# Antibody variants against a MerR-family transcriptional regulator

The target was a transcriptional regulator of the MerR family. Its binding site consisted mainly of helices, with a short connecting loop.

Target sequence: MAMTTPTITRYTIGEASRRSGFSMDTLRYYEKIGLLVDVDRSSTGHRCFTDEDLGWLGTLKCLRDTGMPVADMLAFAELTRAGDHTIPQRVALLESHHARVSEHIADLRTKHDGIAAKIAWYRGVLDG

Starting antibody Fv: VH: EVTLKESGPALVKPTQTLTLTCTFSGFTSDPSFVKFGWIRQPPGKALEWLANISGPDLKSYNPSLKNRLTISKDTSKNQVVLTMTNMDPVDTATYYCAREGLLAFDVWGQGTMVTVSS VL: DIQMTQSPSSLSASVGDRVTITCLASEDIINELAWYQQKPGKAPKLLIYAADNLQSGVPSRFSGSGSGTDYTLTISSLQPEDFATYYCQQSVLRPLTFGGGTKVEIK

Structure prediction before any mutation:
Amino acid sequence: MAMTTPTITRYTIGEASRRSGFSMDTLRYYEKIGLLVDVDRSSTGHRCFTDEDLGWLGTLKCLRDTGMPVADMLAFAELTRAGDHTIPQRVALLESHHARVSEHIADLRTKHDGIAAKIAWYRGVLDG
Amino acid sequence: EVTLKESGPALVKPTQTLTLTCTFSGFTSDPSFVKFGWIRQPPGKALEWLANISGPDLKSYNPSLKNRLTISKDTSKNQVVLTMTNMDPVDTATYYCAREGLLAFDVWGQGTMVTVSS
Amino acid sequence: DIQMTQSPSSLSASVGDRVTITCLASEDIINELAWYQQKPGKAPKLLIYAADNLQSGVPSRFSGSGSGTDYTLTISSLQPEDFATYYCQQSVLRPLTFGGGTKVEIK
């Protein structure tokens, strides 16, 4: 027999920080600038994060870790809040970022090859 | 090699509209995904960001100039165009087109000097 | 708007000197800071992105450091070709803003 009553889990800012990988200061800053909106407050005024907030933070973490500027993350957040009619613009923004990341991967690949060449050179010295 | 080149009038009278074109080439990826910006620099002064455009219809403008600026991108012509209305002598500057990479402008055009005077 | 304050506004140094340029943001910019070099009559050239990442093709004598509101560009051994003006730029909030510049003159 399945449970039919949902449980809404609330997280403190410290728990949200640990789960999201953002520092507490970053989470506060993201709320200040509008990357996080409608974060609930407890009766004592402390921030309460939901599973939905953590899901959103996971998205932000992916974008941030791949080098998206906060200004572009804000544009993405504003488009998301505006409703489904903005989905094409959100796709375009993510495609632009994805292309940027692809360029960075290619540059890193070139540097990785350079390291391999350096290793081969030192290996040659050892064998000589 | 990615290159950008600005073109437009060297002299503009006050109140006129300035139109600047940035012609780009050398992309190995689809330039429709490329983020471009316009930055200006008055003689002997610091750089000022004007606008950028990324993907179709994703545009941002400097709020202090927002009423005066329009940016567009035409990938079929390999062009980014900036229009600035109601020019004033204080708008005299070198205008640069630039590509925005990860967190920075990593490719710049040579710039074009625009003088606004009677 | 985020104000970017560079110091010093100018400096003179000898070839081989260690040069340090400071950029102060009016609020936390979470490492979204770039450094550019601009020679007279030329366009800016990207040196450092994301506070401490060296752009491809830039000599390793250039390095960036800092966090929060305080950032630094260091040239470990100044070369004659490093005569230029250096600018910092934040990309956290629009409008994107640049520092006032630091002119480096070689004695």

All structures and effects on binding described here came from computation rather than experiment. Numbering is sequential along each chain. Antibody residues are marked heavy or light, and unmarked residues belong to the target.

Initially, heavy CDR3 covered Gly67 and Pro69 in the target loop, while the light chain engaged Arg64, Val70 and Ala71 on either side. Each candidate was built on the running best and compared with it, and only favored changes were kept.

## Heavy L103E / light S91I

Heavy Leu103 rested against Gly67 and Pro69, while light Ser91 grazed Pro69, Val70 and Ala71. The pair was predicted to impair binding. No reliable pose emerged; a carboxylate may have suited the nonpolar loop poorly.

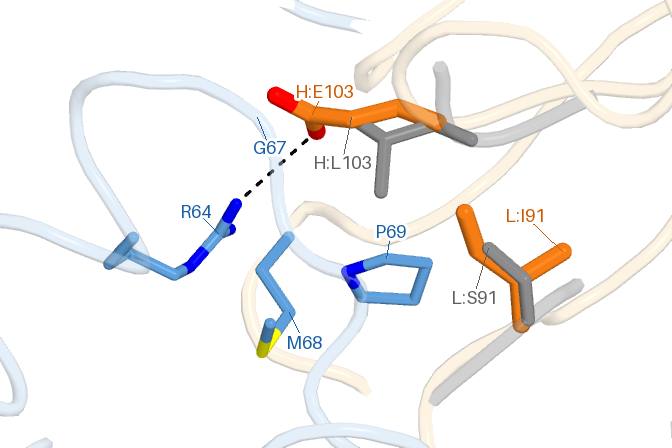
Heavy L103E / light S91I near Gly67 and Pro69, with old side chains gray, new ones orange and target residues blue. Here and below, any dashes link polar atoms that lie close in one sampled model; the text counts only contacts that most of the models share.

## Heavy E100D / light V92M

Heavy Glu100 lightly contacted Pro69 and Arg100. Light Val92 lay against Tyr29 and Val70 and shared a backbone hydrogen bond with Ala71. The calculation disfavored this candidate and could not place it confidently, leaving the cause unresolved.

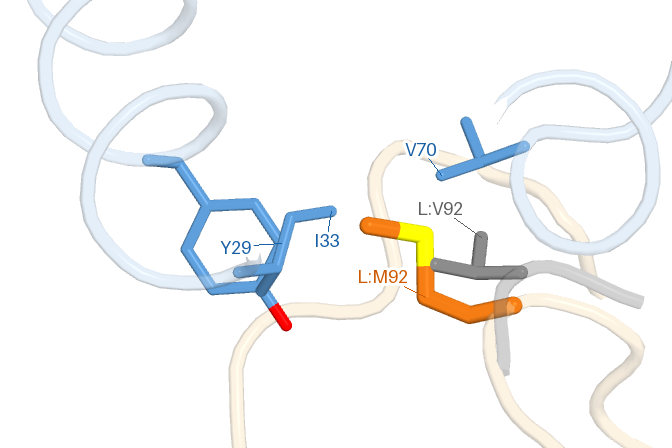
Light V92M beside Tyr29, Ile33 and Val70.

## Heavy V34L / light I30L

Heavy Val34 had no stable target contact, and light Ile30 hydrogen-bonded to Arg64 through its backbone. These changes were predicted to strengthen binding greatly, giving a new running best.

Light Leu30 kept that bond and added packing against Tyr29, while heavy Leu34 just reached Arg100 and Glu103. New hydrogen bonds joined heavy Ser29 to Glu103 and light Glu27 to Tyr29. Both antibody loops may have seated better, although neither change was tested alone.

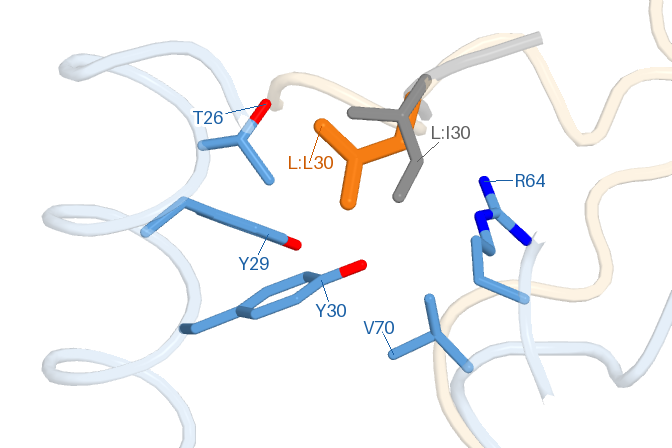
Light I30L near Tyr29, Arg64 and Val70.

## Light L30Y/E32R

Light Leu30 contacted Tyr29 and Arg64. Light Glu32 formed a salt bridge with Arg64, lay against Pro69 and hydrogen-bonded to the Val70 backbone. The combination was computed to be highly unfavorable. Its pose was uncertain, but an arginine facing Arg64 would plausibly replace attraction with repulsion.

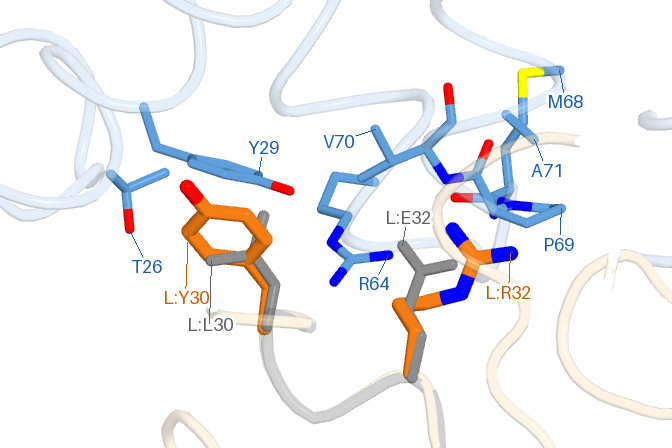
Light L30Y/E32R overlaid on the earlier pose, near Tyr29 and Arg64.

## Light S91F/R94W

Light Ser91 skimmed Pro69 through Ala71, and light Arg94 lay across Ala71 while pairing with Asp72. Binding was predicted to weaken sharply, with no dependable pose. Tryptophan could not supply the salt bridge, and two aromatic side chains may have crowded the site.

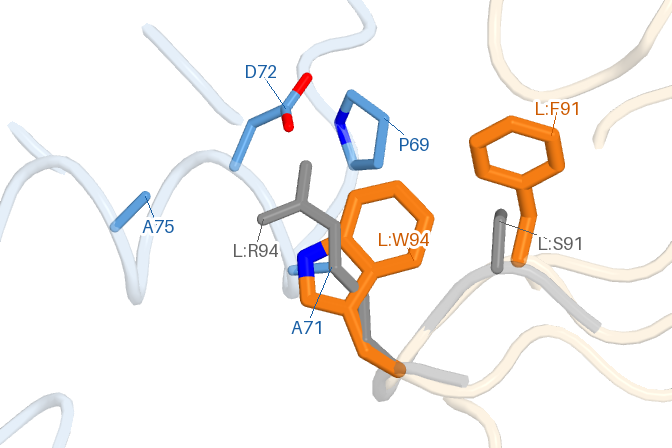
Light S91F/R94W around Pro69, Ala71 and Asp72.

## Heavy E100V / light V92F

Heavy Glu100 sat near the similarly charged Asp72, while light Val92 contacted Val70 and the Ala71 backbone. This candidate was disfavored by the calculation. Light Phe92 preserved those contacts and reached Tyr29 and Ile33, but light Leu93 lost Ile33. The ring may have gained packing at its neighbor's expense.

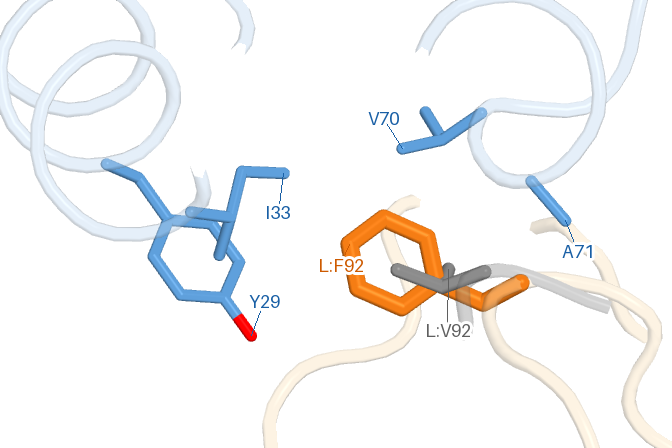
Light V92F with Tyr29, Ile33, Val70 and Ala71.

## Heavy D57E / light L30D

Heavy Asp57 made marginal contact with Gln89, and light Leu30 leaned on Tyr29. The changes were predicted to impair binding severely. No pose was well defined; one possibility is that aspartate was too short and charged to pack against the tyrosine ring.

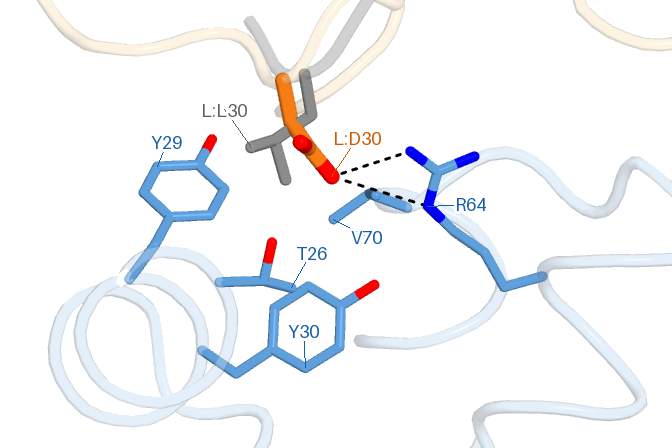
Light L30D near Tyr29 and Arg64.

## Heavy F33V / light L30Q

Heavy Phe33 rested on Glu95 and Ala99, with backbone hydrogen bonds to Ser96 and Arg100. Light Leu30 engaged Tyr29 and Arg64. Together the replacements were predicted to improve binding, and both entered the running best.

Heavy Val33 packed against Glu95, Ser96 and Ala99, light Gln30 retained leucine's contacts, and heavy Lys35 settled against Arg100. The smaller valine may have fitted the helix more closely, though lost hydrogen bonds to Tyr29 and Arg100 made the explanation incomplete.

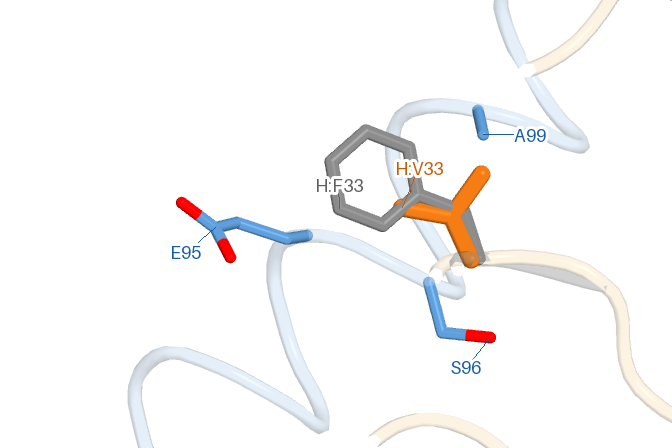
Heavy F33V beside Glu95, Ser96 and Ala99.

## Light Q30F/E32I

Light Gln30 lay against Tyr29, and light Glu32 bonded to Arg64 and the Val70 backbone. The calculation strongly disfavored the pair and gave no trustworthy pose. Isoleucine could make neither of glutamate's polar interactions, a likely contributor.

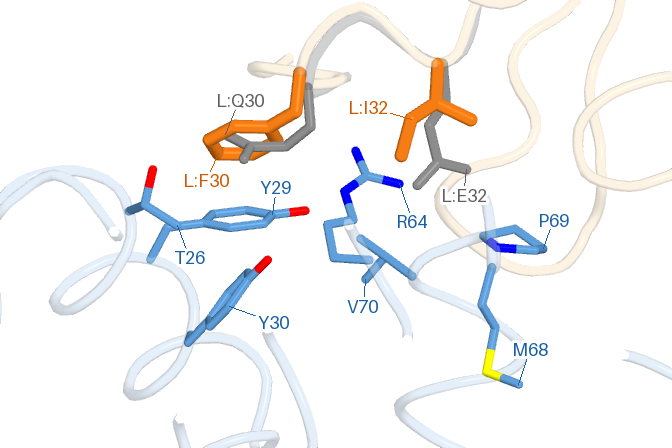
Light Q30F/E32I superimposed on the earlier pose, with Tyr29, Arg64 and Val70.

## Heavy L58D / light R94K

Heavy Leu58 covered Ala92 and Leu93, while light Arg94 contacted Ala71 and Asp72. Predicted binding weakened greatly. Heavy Asp58 made no lasting contact, and light Lys94 kept Ala71 but lost the salt bridge. Both losses probably mattered; positive charge alone did not preserve the Asp72 pairing here.

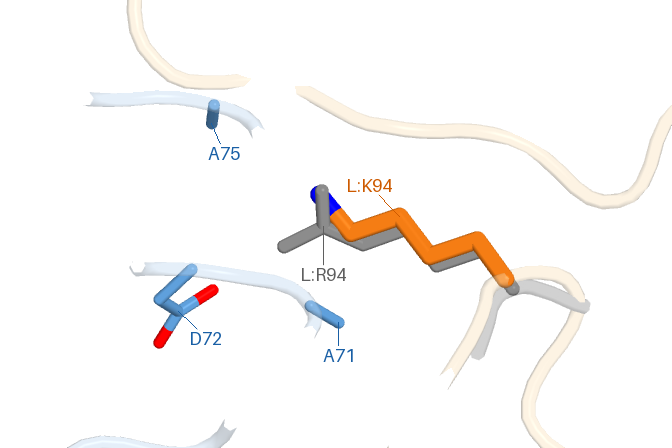
Light R94K near Ala71, Asp72 and Ala75.

## Light E32Q/R94D

Light Glu32 and light Arg94 formed salt bridges with Arg64 and Asp72, respectively. Replacing them was computed to be very unfavorable. The complex could not be modelled reliably, but both charge pairings were presumably lost, and aspartate may have repelled Asp72.

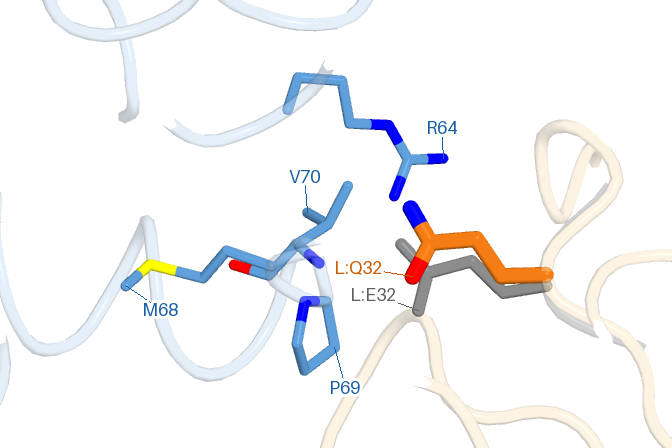
Light E32Q placed on the earlier pose, beside Arg64, Pro69 and Val70.

## Heavy E100D / light L93W

Both original residues made only faint contacts, heavy Glu100 with Pro69 and Arg100, and light Leu93 with Tyr29, Ala71 and Leu74. The changes were predicted to weaken binding substantially. No convincing pose resulted, and those sparse contacts did not explain the drop.

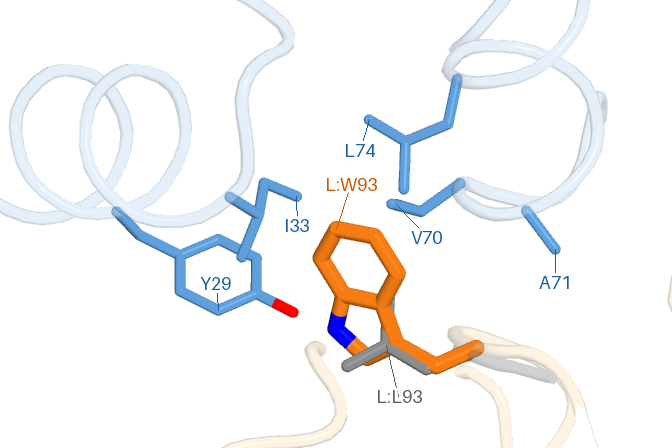
Light L93W overlaid on the earlier pose, among Tyr29, Ile33 and Leu74.

## Heavy L102F / light S91A

Heavy Leu102 fitted against Gly67, Arg100 and His104, and light Ser91 brushed Pro69 and Ala71. This candidate was heavily disfavored by the calculation. Both positions kept their partners, but heavy Leu103 lost Gly67 and heavy Glu100 approached Asp72. The larger ring may have shifted heavy CDR3.

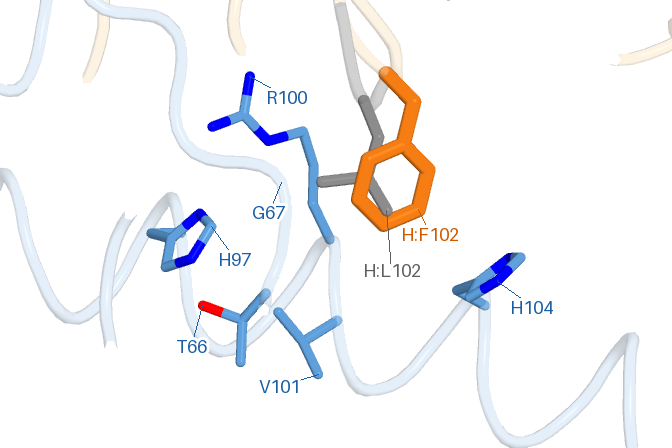
Heavy L102F with Gly67, Arg100 and His104.

## Heavy L34N / light R94I

Heavy Leu34 just reached Glu103, and light Arg94 paired with Asp72. The changes were computed to be unfavorable. Light Ile94 retained only Ala71 packing, heavy Asn34 had no stable contact, and heavy Ser29 lost its bond to Glu103. Lost polar interactions on either chain could account for this.

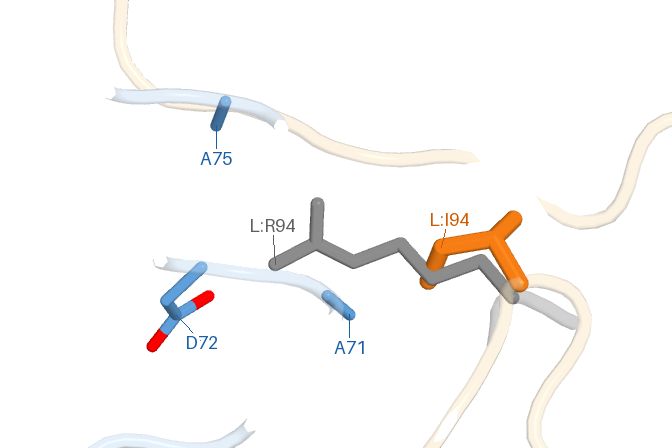
Light R94I beside Ala71 and Asp72.

## Heavy V33T / light S91R

Heavy Val33 lay along Glu95, Ser96 and Ala99, while light Ser91 grazed Pro69 and Ala71. The pair was predicted to impair binding. Heavy Thr33 made backbone hydrogen bonds to Ser96 and Arg100 but packed only against Ala99, and light Arg91 gained no contacts. Reduced helix packing was a plausible cause.

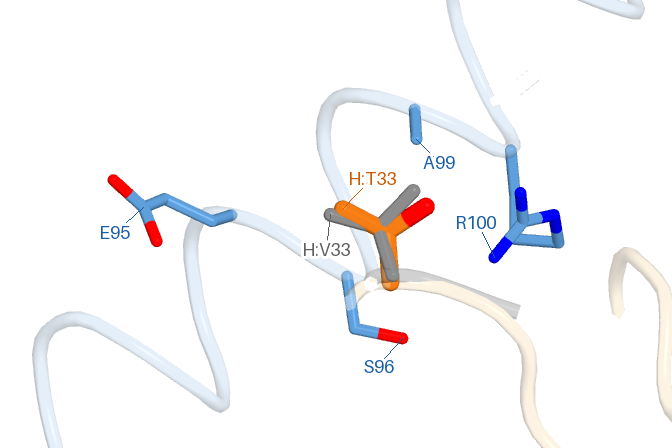
Heavy V33T near Glu95, Ser96, Ala99 and Arg100.

## Heavy S54I/S60F

Heavy Ser54 scarcely contacted Ser96, and heavy Ser60 had no consistent partner. The calculation favored this candidate, which became the running best.

Heavy Phe60 rested on Ala75, and heavy Ile54 lightly contacted Asp72, Leu93 and Ser96. Light Arg94 regained a hydrogen bond to the Ala71 backbone. Added nonpolar coverage may have outweighed packing lost elsewhere at Ala92 and Ser96, although the two changes were not separated.

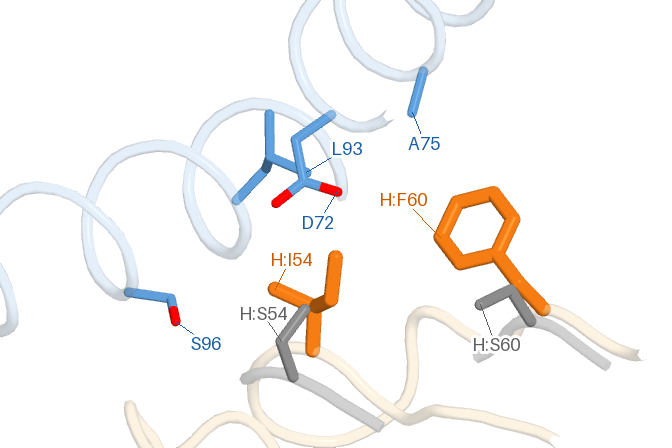
Heavy S54I/S60F with Asp72, Ala75, Leu93 and Ser96.

## Heavy F33V/V34L/S54I/S60F / light I30Q

The best design overall combined these changes. It had a confidently modelled interface and was predicted to bind far better than the start.

Final sequences: VH: EVTLKESGPALVKPTQTLTLTCTFSGFTSDPSVLKFGWIRQPPGKALEWLANIIGPDLKFYNPSLKNRLTISKDTSKNQVVLTMTNMDPVDTATYYCAREGLLAFDVWGQGTMVTVSS VL: DIQMTQSPSSLSASVGDRVTITCLASEDIQNELAWYQQKPGKAPKLLIYAADNLQSGVPSRFSGSGSGTDYTLTISSLQPEDFATYYCQQSVLRPLTFGGGTKVEIK

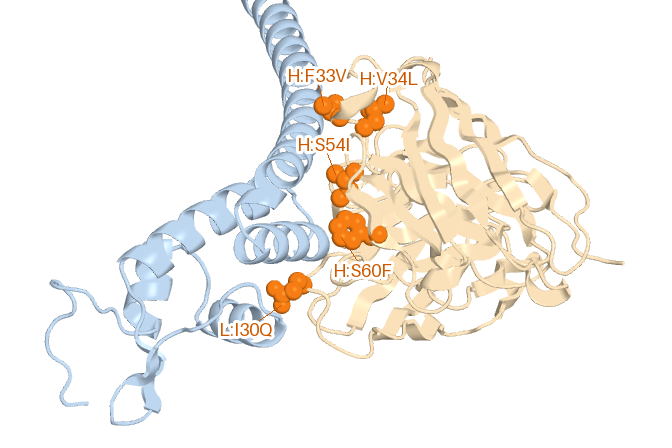
The final complex, with the target pale blue, the antibody pale orange and side chains differing from the start as orange spheres.

The predictions favored complementary charges around a nonpolar center. Light Glu32 paired with Arg64, light Arg94 and heavy Lys35 with Asp72, and heavy Arg99 with Glu103. Heavy Leu102 and heavy Leu103 covered the target loop, while compact light Val92 met Val70 and the Ala71 backbone.

Around this center, the favored designs carried leucine or glutamine at light 30 against Tyr29, valine at heavy 33 against the helix, and hydrophobic side chains at heavy 34, 54, 58 and 60.

The calculations argued against replacing light Glu32 or light Arg94, even conservatively, and against acidic residues at light 30, heavy 58 or heavy 103. Extra bulk at heavy 102 or light 91 to 93 also appeared only in disfavored candidates. Because every change was tested with a partner, these single-position preferences remain inferences.